# Tuning a minibinder against ribonuclease VapC

The target was ribonuclease VapC from Micrococcales.

Target sequence: MIVADANVVIAVSKPGHVHHHDATRIVRDHGVDGIVLHSLTMAEVLVGPAKAGAHAQARRLLAAAGFALSPTGDPTPESLALVRATTSLKMPDACVLATAEHLDTALATFDARLARDAFARGVSIHGLHG

Starting minibinder: MSKAEEILYYFDRFVEKLEKVRELLREIDDDDDEEALEEFRDAYADAVQDGNNLLVAMMHGGPLPEELERKIDALLEAIEELRRRRR

Here is the predicted structure of the unmutated complex.
Amino acid sequence: MIVADANVVIAVSKPGHVHHHDATRIVRDHGVDGIVLHSLTMAEVLVGPAKAGAHAQARRLLAAAGFALSPTGDPTPESLALVRATTSLKMPDACVLATAEHLDTALATFDARLARDAFARGVSIHGLHG
Amino acid sequence: MSKAEEILYYFDRFVEKLEKVRELLREIDDDDDEEALEEFRDAYADAVQDGNNLLVAMMHGGPLPEELERKIDALLEAIEELRRRRR
């Protein structure tokens, strides 16, 4: 089980995306065990489908790829506030990091700032090389 | 290719690949057969790509056919059973 940000979902969904192959590898390696999205992250990736009325279908296709909500719920507001207070992350990235800490699991991201802040807090990173 | 033809093309491919993934899951007896796990992971990633292509095509189309929903449900159930055996 790992946590992912929205860009991992976007990258795997678009063959021309610069991170498409790396995102495909993440799904290949972790989709069976589960790739967790914070509720806000799931909402963000469903906005496009929702404009087309396809968000229920998109949610099911995401589930087939291993993207799911946390089995034990989202992090508490208090833990999220602590992440925001101790990093410079914006709320969407703070939600992702707080979720990885809540589940005590690795985080998949292509965002260097999120990866750096997560690593400094003891969270393992997938998706960046070097 | 028209939008309807594109949807049918990716739908047929996705259904076929989901059946292959489910077959490979049934052949995994334990987690020490690394070749079987790698074959499954490759087939799974390949199926996900057609699912993504179908999703993109559907941004201009209608709902998923019930057959596809049933096959997705069957896959998710099989994956959950595998997770339970590996814990």
């Amino acid at each position: 089980m790992i946590v992912a940000d929205a860009n991992v979902v976007i990258a795997v969904s678009k063959p021309g995306h610069v991170h498409h192959h790396d995102a495909t590898r993440i799904v290949r390696d972790h989709g069976v065990d589960g790739i967790v999205l914070h509720s806000l992250t799931m909402a963000e990736v469903l906005v496009g489908p929702a404009k087309a009325g396809a968000h229920a279908q998109a949610r099911r296709l995401l589930a087939a790829a291993g993207f799911a909500l946390s089995p034990t719920g989202d992090p508490t507001p208090e833990s999220l506030a602590l992440v925001r207070a101790t990093t410079s992350l914006k709320m969407p990235d703070a939600c992702v990091l707080a979720t990885a800490e809540h589940l005590d699991t690795a985080l998949a991201t292509f965002d260097a700032r999120l990866a750096r802040d997560a690593f400094a807090r003891g969270v393992s990173i997938h998706g960046l090389h070097g | 290719m028209s939008k309807a033809e594109e949807i049918l093309y990716y739908f047929d491919r996705f259904v076929e690949k989901l059946e292959k993934v489910r077959e490979l899951l049934r052949e995994i007896d334990d987690d020490d057969d690394e070749e079987a796990l790698e074959e499954f992971r490759d087939a799974y990633a390949d199926a996900v790509q057609d699912g993504n292509n179908l999703l993109v095509a559907m941004m201009h189309g209608g709902p998923l056919p019930e057959e596809l929903e049933r096959k997705i449900d069957a896959l998710l159930e099989a994956i959950e059973e595998l997770r339970r055996r590996r814990r």

All structures and shifts in binding described here were computed, not measured.

## Design 1

L55V + L76V ranked worse than the starting sequence, which remained the current lead. Binder L55, in helix 2, had rested against target A58 and L61, and binder L76, in helix 3, against target A63. The variant could not be placed reliably on the target. Valine is shorter than leucine and less comfortable in a helix, so either reach or helix stability may have suffered.

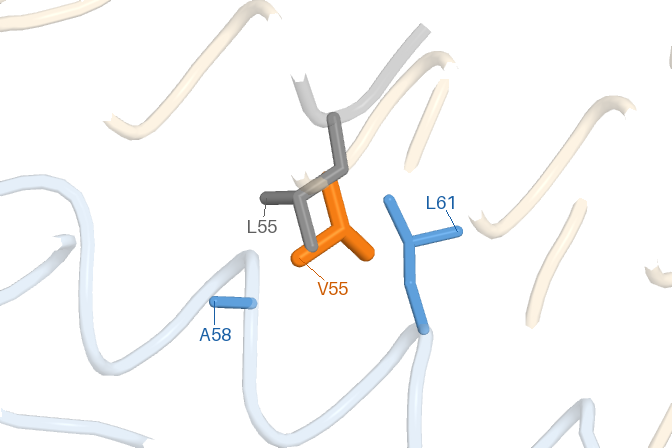
Binder L55V beside target A58 and L61, with the old side chain gray, the new one orange and the target's residues blue. Each close-up shows one of several predicted models, with close polar atoms joined by dashes; a bond that most other predictions lack is treated as absent in the text.

## Design 2

F14Y + E38K left the ranking essentially unchanged and was not kept. In helix 1, tyrosine lay against target L61 just as phenylalanine had. In helix 2, lysine gave up the salt bridge from binder E38 to target R28 and found no stable partner. That bridge therefore looked dispensable, unless the tyrosine was compensating for its loss.

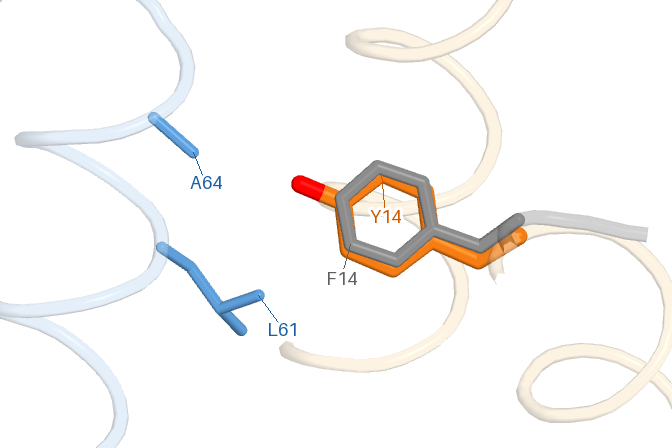
Binder F14Y with target L61 and A64.

## Design 3

With F14M + E38G, the modelled interface deteriorated. The original residues had contacted target L61 and R28, respectively, but no dependable binding mode emerged for their replacements. Since losing the salt bridge had been tolerated in design 2, the likelier causes were a flexible glycine within helix 2 or the missing aromatic ring at binder position 14.

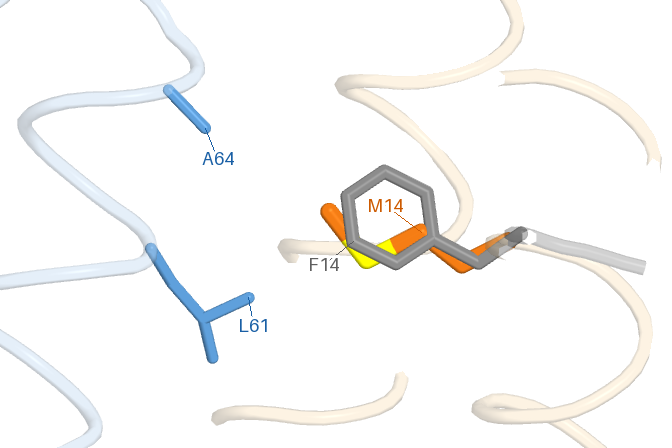
Binder F14M near target L61 and A64.

## Design 4

Q49L + M59A + P63E was expected to reduce affinity. Binder Q49 had hydrogen-bonded to target H20 and T24, binder M59 had covered target G48 and P49, and the binder's loop residue P63 had grazed target Q57. The new arrangement was uncertain. Leucine's side chain cannot make those hydrogen bonds and alanine has little reach, so both helix 2 substitutions were plausible liabilities.

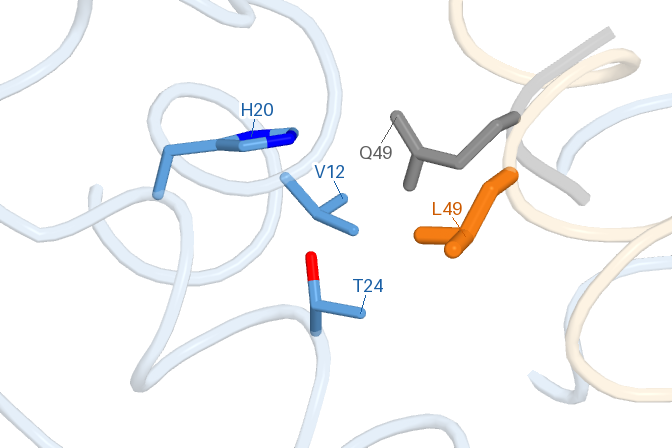
Binder Q49L with target V12, H20 and T24.

## Design 5

D42Q + N52H + N53W ranked worse than the current lead. Along binder helix 2, D42 had formed a salt bridge with target R28, N52 had hydrogen-bonded to the backbone of target V12 and touched target S13, and N53 had brushed target P15. The variant's placement was unresolved, leaving lost charge and crowding by two larger rings as possible explanations.

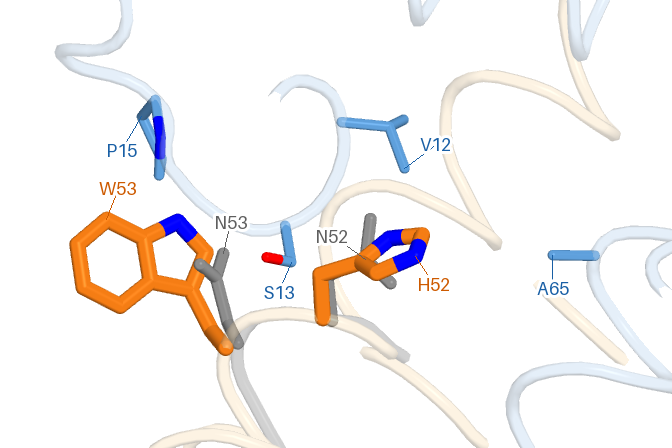
Binder N52H + N53W with target V12, S13, P15 and A65.

## Design 6

The modelled interface deteriorated with L55D + V56I + R83V. Binder L55 had occupied a nonpolar patch at target A58 and L61, while V56 only skimmed target S13. In helix 3, binder R83 had hydrogen-bonded to the backbone of target G31 and V32. No trustworthy complex resulted, but burying aspartate would probably be costly, and valine could not replace arginine's hydrogen bonds.

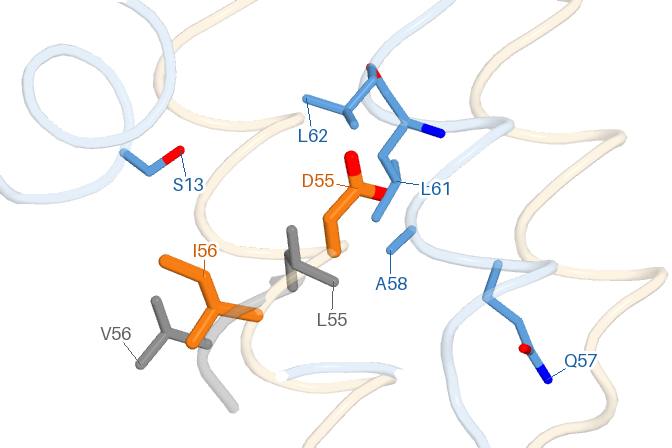
Binder L55D + V56I, overlaid on the earlier design's pose, with target S13, Q57, A58, L61 and L62.

## Design 7

F40Y + P63L + L75M ranked worse. Binder F40, in helix 2, had leaned on target V32, whereas P63 and L75 had only glancing contact with target Q57 and A64, respectively. With no settled position for the variant, the contacts did not explain the result. An awkward hydroxyl or a loop loosened by losing proline was conceivable.

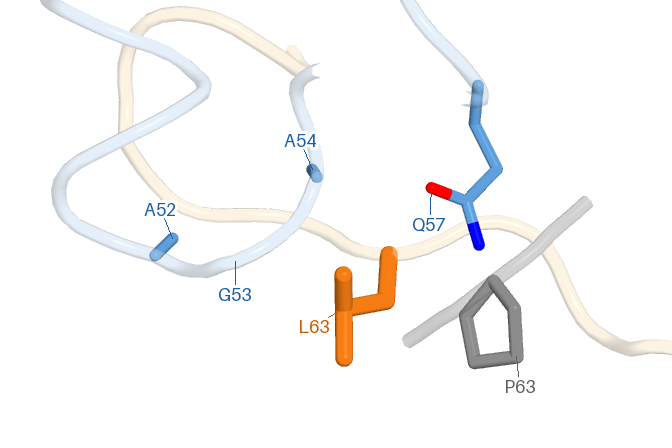
Binder P63L near target A52, G53, A54 and Q57.

## Design 8

D42Q + Y44I was expected to reduce affinity. Binder Y44, in helix 2, had nestled against target G31, V32 and A65 while hydrogen-bonding to the backbone of target A64, A65 and G66. Isoleucine offers neither that reach nor a hydroxyl, and glutamine lacks the charge that had paired binder D42 with target R28. Either loss could have mattered, although the new contacts could not be established.

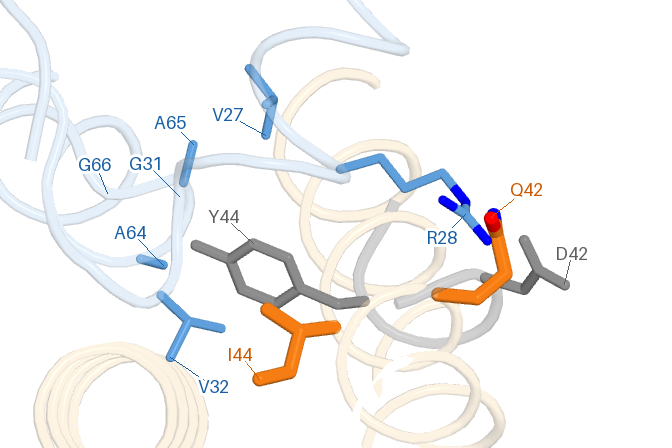
Binder D42Q + Y44I, superimposed on the earlier design's pose, with target R28, G31, V32 and A64 to G66.

## Design 9

Y44K + Q49L + V56I ranked worse than the current lead, and its docking was ambiguous. The substitutions removed both the tyrosine that bonded to the target backbone and the glutamine that bonded to target H20 and T24. Those losses seemed more consequential than the modest change at binder V56, which had hardly reached target S13.

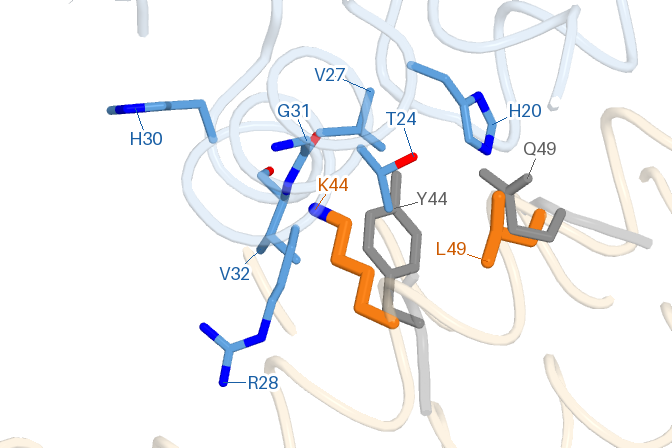
Binder Y44K + Q49L, placed on the earlier design's pose, with target H20, T24, V27, G31 and V32.

## Design 10

With Y44D + E69D, the modelled interface deteriorated, so the starting sequence was still the current lead. Binder E69, in helix 3, had hydrogen-bonded to target R60 through its own backbone, which aspartate could in principle also do. Although the variant's geometry was unclear, suspicion fell more on Y44D, which put a short, charged side chain where a ring had met nonpolar surface.

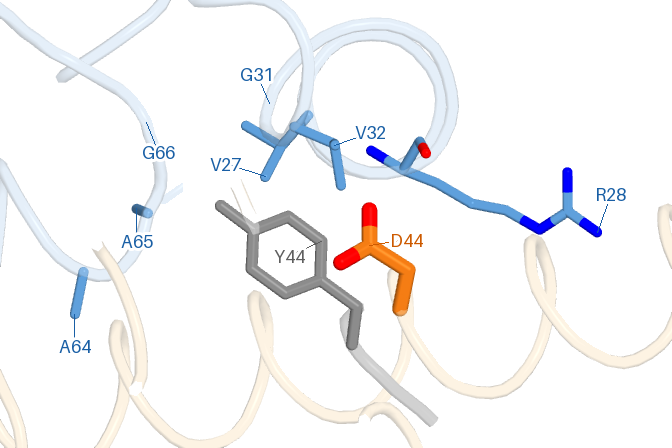
Binder Y44D, overlaid on the earlier design's pose, with target V27, G31, V32 and A64 to G66.

## Design 11

E23A + M59E + E69D ranked far better and became the current lead. Binder D69 traded the backbone hydrogen bond to target R60 for a hydrogen bond to target Q57, while lying against both. Binder E59 retained methionine's contacts with target G48 and P49, and position 23 in helix 1 had no lasting target contact before or after.

Elsewhere, binder M58 gained contacts with target A54, A58 and L61, while binder R83 lost its bond to the target G31 backbone. Closer seating against the target helix carrying Q57 may have explained the gain, but no single substitution could be credited.

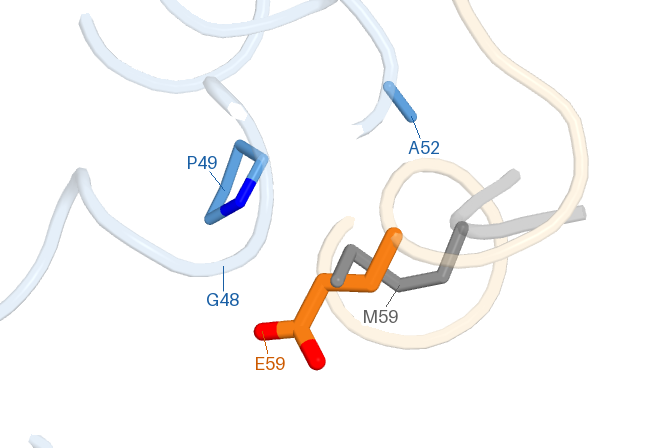
Binder M59E with target G48, P49 and A52.

## Design 12

Y44L + P63K was expected to reduce affinity sharply. In the current lead, binder Y44 still bonded to the backbone of target A64, A65 and G66, and binder P63 sat against target G53 and A54. No convincing bound arrangement emerged. Leucine preserved hydrophobicity without the ring or hydroxyl, suggesting that greasiness alone was insufficient, though losing the loop proline may also have hurt.

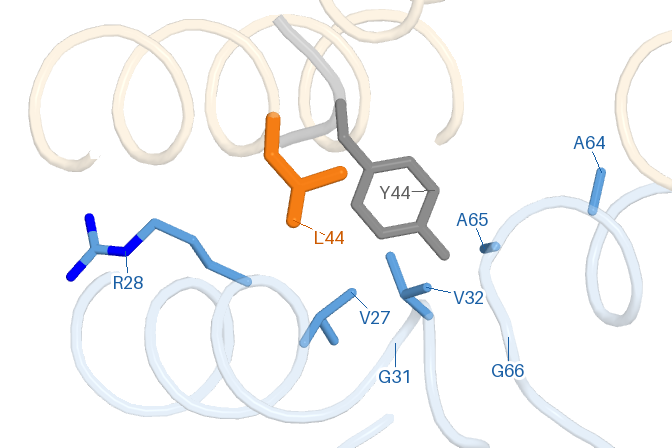
Binder Y44L with target V27, G31, V32 and A64 to G66.

## Design 13

The modelled interface improved with I28L + R41K + V48I, and all three were carried forward. In helix 2, binder I48 kept valine's contacts with target V27 and A65 and also reached target A64. Binder K41 remained close to the like-charged target R28 but added a salt bridge to target D29. Binder loop position 28 stayed out of steady contact. Fuller nonpolar packing, the new charge pair or both could have helped.

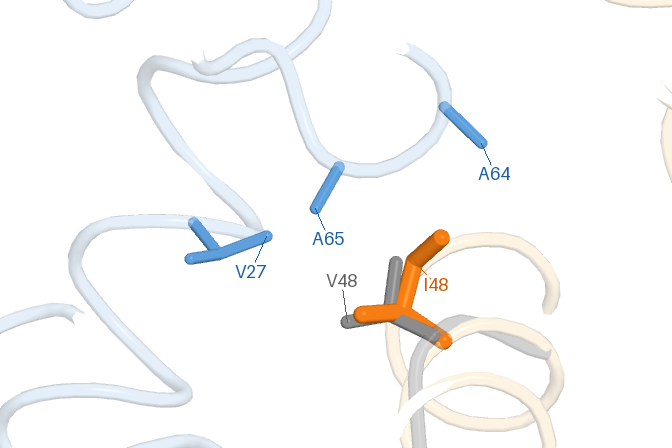
Binder V48I with target V27, A64 and A65.

## Design 14

L24A + A45V + Q49D ranked far worse. Binder V45 added target T24 to alanine's contact with target R28, while D49, like the current lead's glutamine, only brushed target H20 and T24. Binder I48 lost target V27, and K41 lost its bridge to target D29. The bulkier valine may have nudged helix 2 out of place. Binder position 24 had no stable target contact in either form, but trimming it could have weakened the fold.

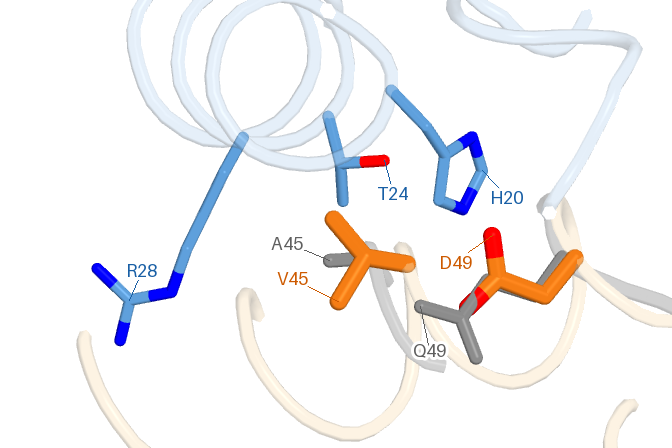
Binder A45V + Q49D with target H20, T24 and R28.

## Design 15

L55N + D69E was expected to reduce affinity substantially. Binder N55 exchanged leucine's contact with target A58 for one with target L61 and a hydrogen bond to target Q57. Binder E69 lost aspartate's bond to that glutamine and scarcely reached target R60, while binder M58 slipped off target A54 and Q57. The new hydrogen bond apparently could not offset the disruption along this target helix.

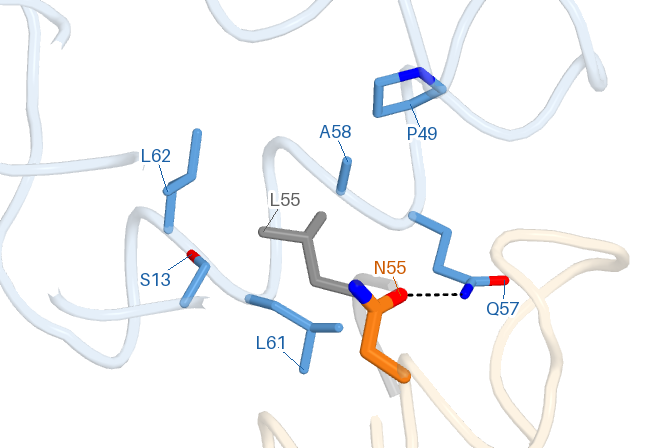
Binder L55N with target S13, P49, Q57, A58, L61 and L62.

## Design 16

The modelled interface deteriorated markedly with I48T + M58T + E59D. All three shortened side chains in helix 2. Binder T48 held target V27 and A65 but lost A64; binder T58 kept target A54 but lost Q57, A58 and L61; and binder D59 merely grazed target G48, P49 and A52. Binder L54 and L64 picked up contacts with target L61, but these seemed a poor exchange for the lost reach.

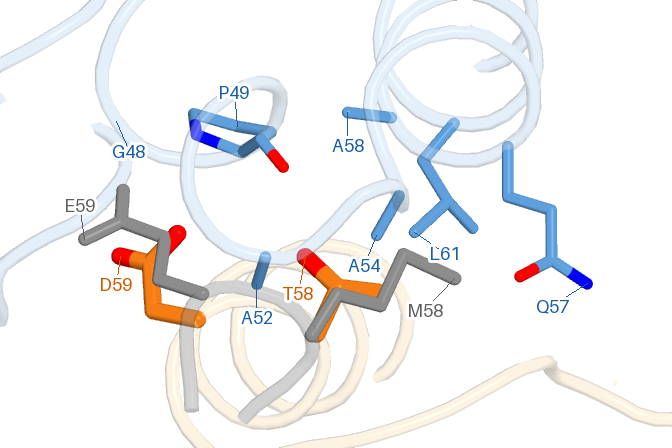
Binder M58T + E59D with target G48, P49, A54, Q57, A58 and L61.

## Design 17

E38L + G62H + L68Q ranked far worse than the current lead. None of the new residues held a stable target contact. Previously, binder E38 had paired with target R28, loop residue G62 had skirted target A52 and A54, and L68 in helix 3 had rested on target Q57. Binder K41 also disengaged from target R28 and D29. Given design 2, the lost leucine packing or loop glycine seemed likelier causes than the E38 bridge alone.

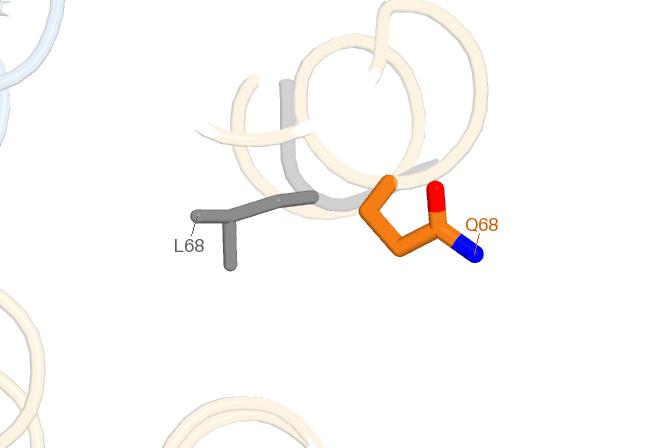
Binder L68Q, with the old binder overlaid on the new pose and no target residue near enough to draw.

## Design 18

P65H + L68M + I72V was expected to reduce affinity greatly. In the binder loop, histidine grazed target Q57 much as proline had. In helix 3, M68 lost leucine's contact with target Q57, and V72 kept target R60 but no longer reached target L61. Farther away, binder N52 lost its hydrogen bond to the target V12 backbone, hinting that altered packing here shifted the wider interface.

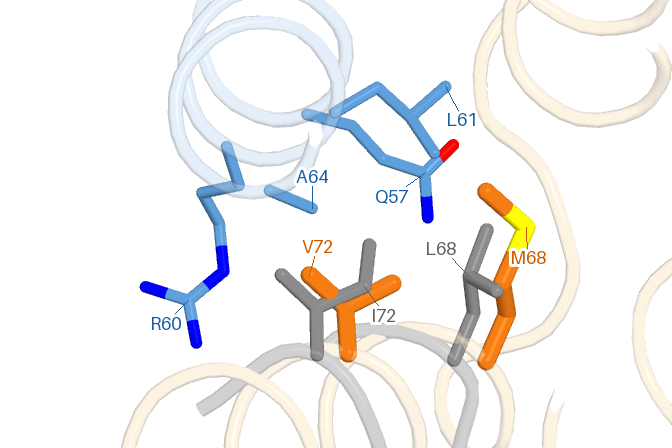
Binder L68M + I72V with target Q57, R60, L61 and A64.

## Design 19

L37F + N52S ranked better and became the current lead. Binder S52 preserved asparagine's hydrogen bond to the target V12 backbone and its contact with target S13, and also met target P15. The smaller side chain may have fitted more snugly, although binder F37, without steady target contact, could have acted through the fold. Binder Q49 and D73 gained packing against target T24 and R60, respectively. The bridge from binder K41 to target D29 and the contact from binder I48 to target A64 both disappeared, so neither appeared essential.

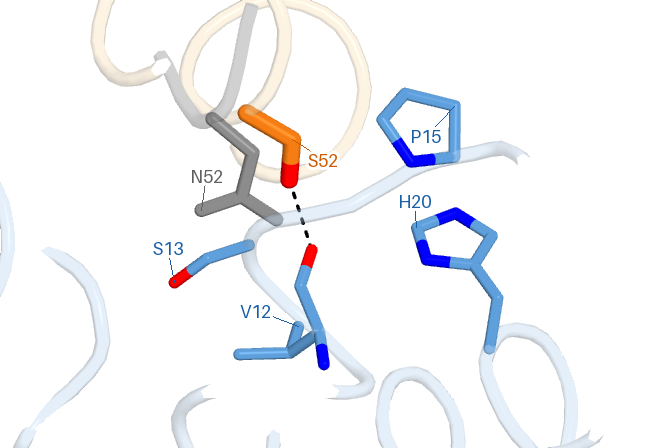
Binder N52S with target V12, S13, P15 and H20.

## The overall best design

Design 19 ranked far better than the start and had a confidently predicted interface. It carried E23A + I28L + L37F + R41K + V48I + N52S + M59E + E69D.

Final sequence: MSKAEEILYYFDRFVEKLEKVRALLRELDDDDDEEAFEEFKDAYADAIQDGSNLLVAMEHGGPLPEELDRKIDALLEAIEELRRRRR

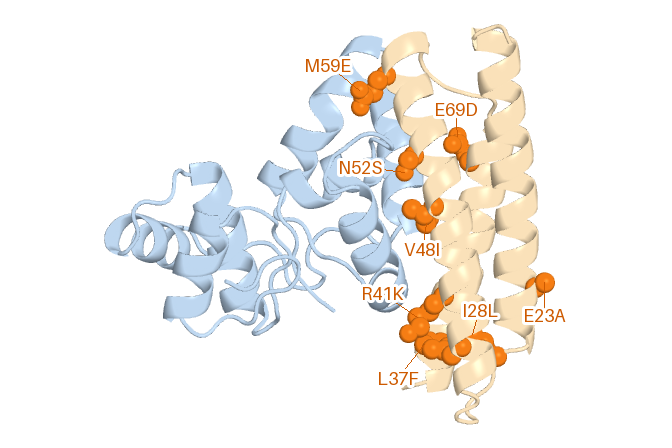
The whole final complex, with the target pale blue, the binder pale orange and side chains that differ from the start as orange spheres.

## What this target wants from a binder

Because substitutions always came in groups, these preferences remained inferences. Along binder helix 2, the predictions favored tyrosine at 44, combining packing with hydrogen bonds to the backbone of target A64 to G66. They also favored substantial nonpolar side chains: I48 against target V27 and A65, and L55 and M58 against target A58 and L61. A small hydrogen-bonding residue suited binder position 52, and a long side chain at 59 reached target G48 and P49.

In helix 3, the predictions favored binder L68 and I72 against target Q57, R60 and L61, alongside acidic D69 and D73. Both acids ended up paired with target R60, and D69 also hydrogen-bonded to target Q57. Binder E38 and D42 similarly complemented target R28, though E38 looked negotiable.

The changes to avoid, judging by the predictions, were replacing binder Y44, making 48 or 55 polar, shortening 55, 58, 59 or 72, exchanging L68, and removing glycine or proline from the loop between helices 2 and 3.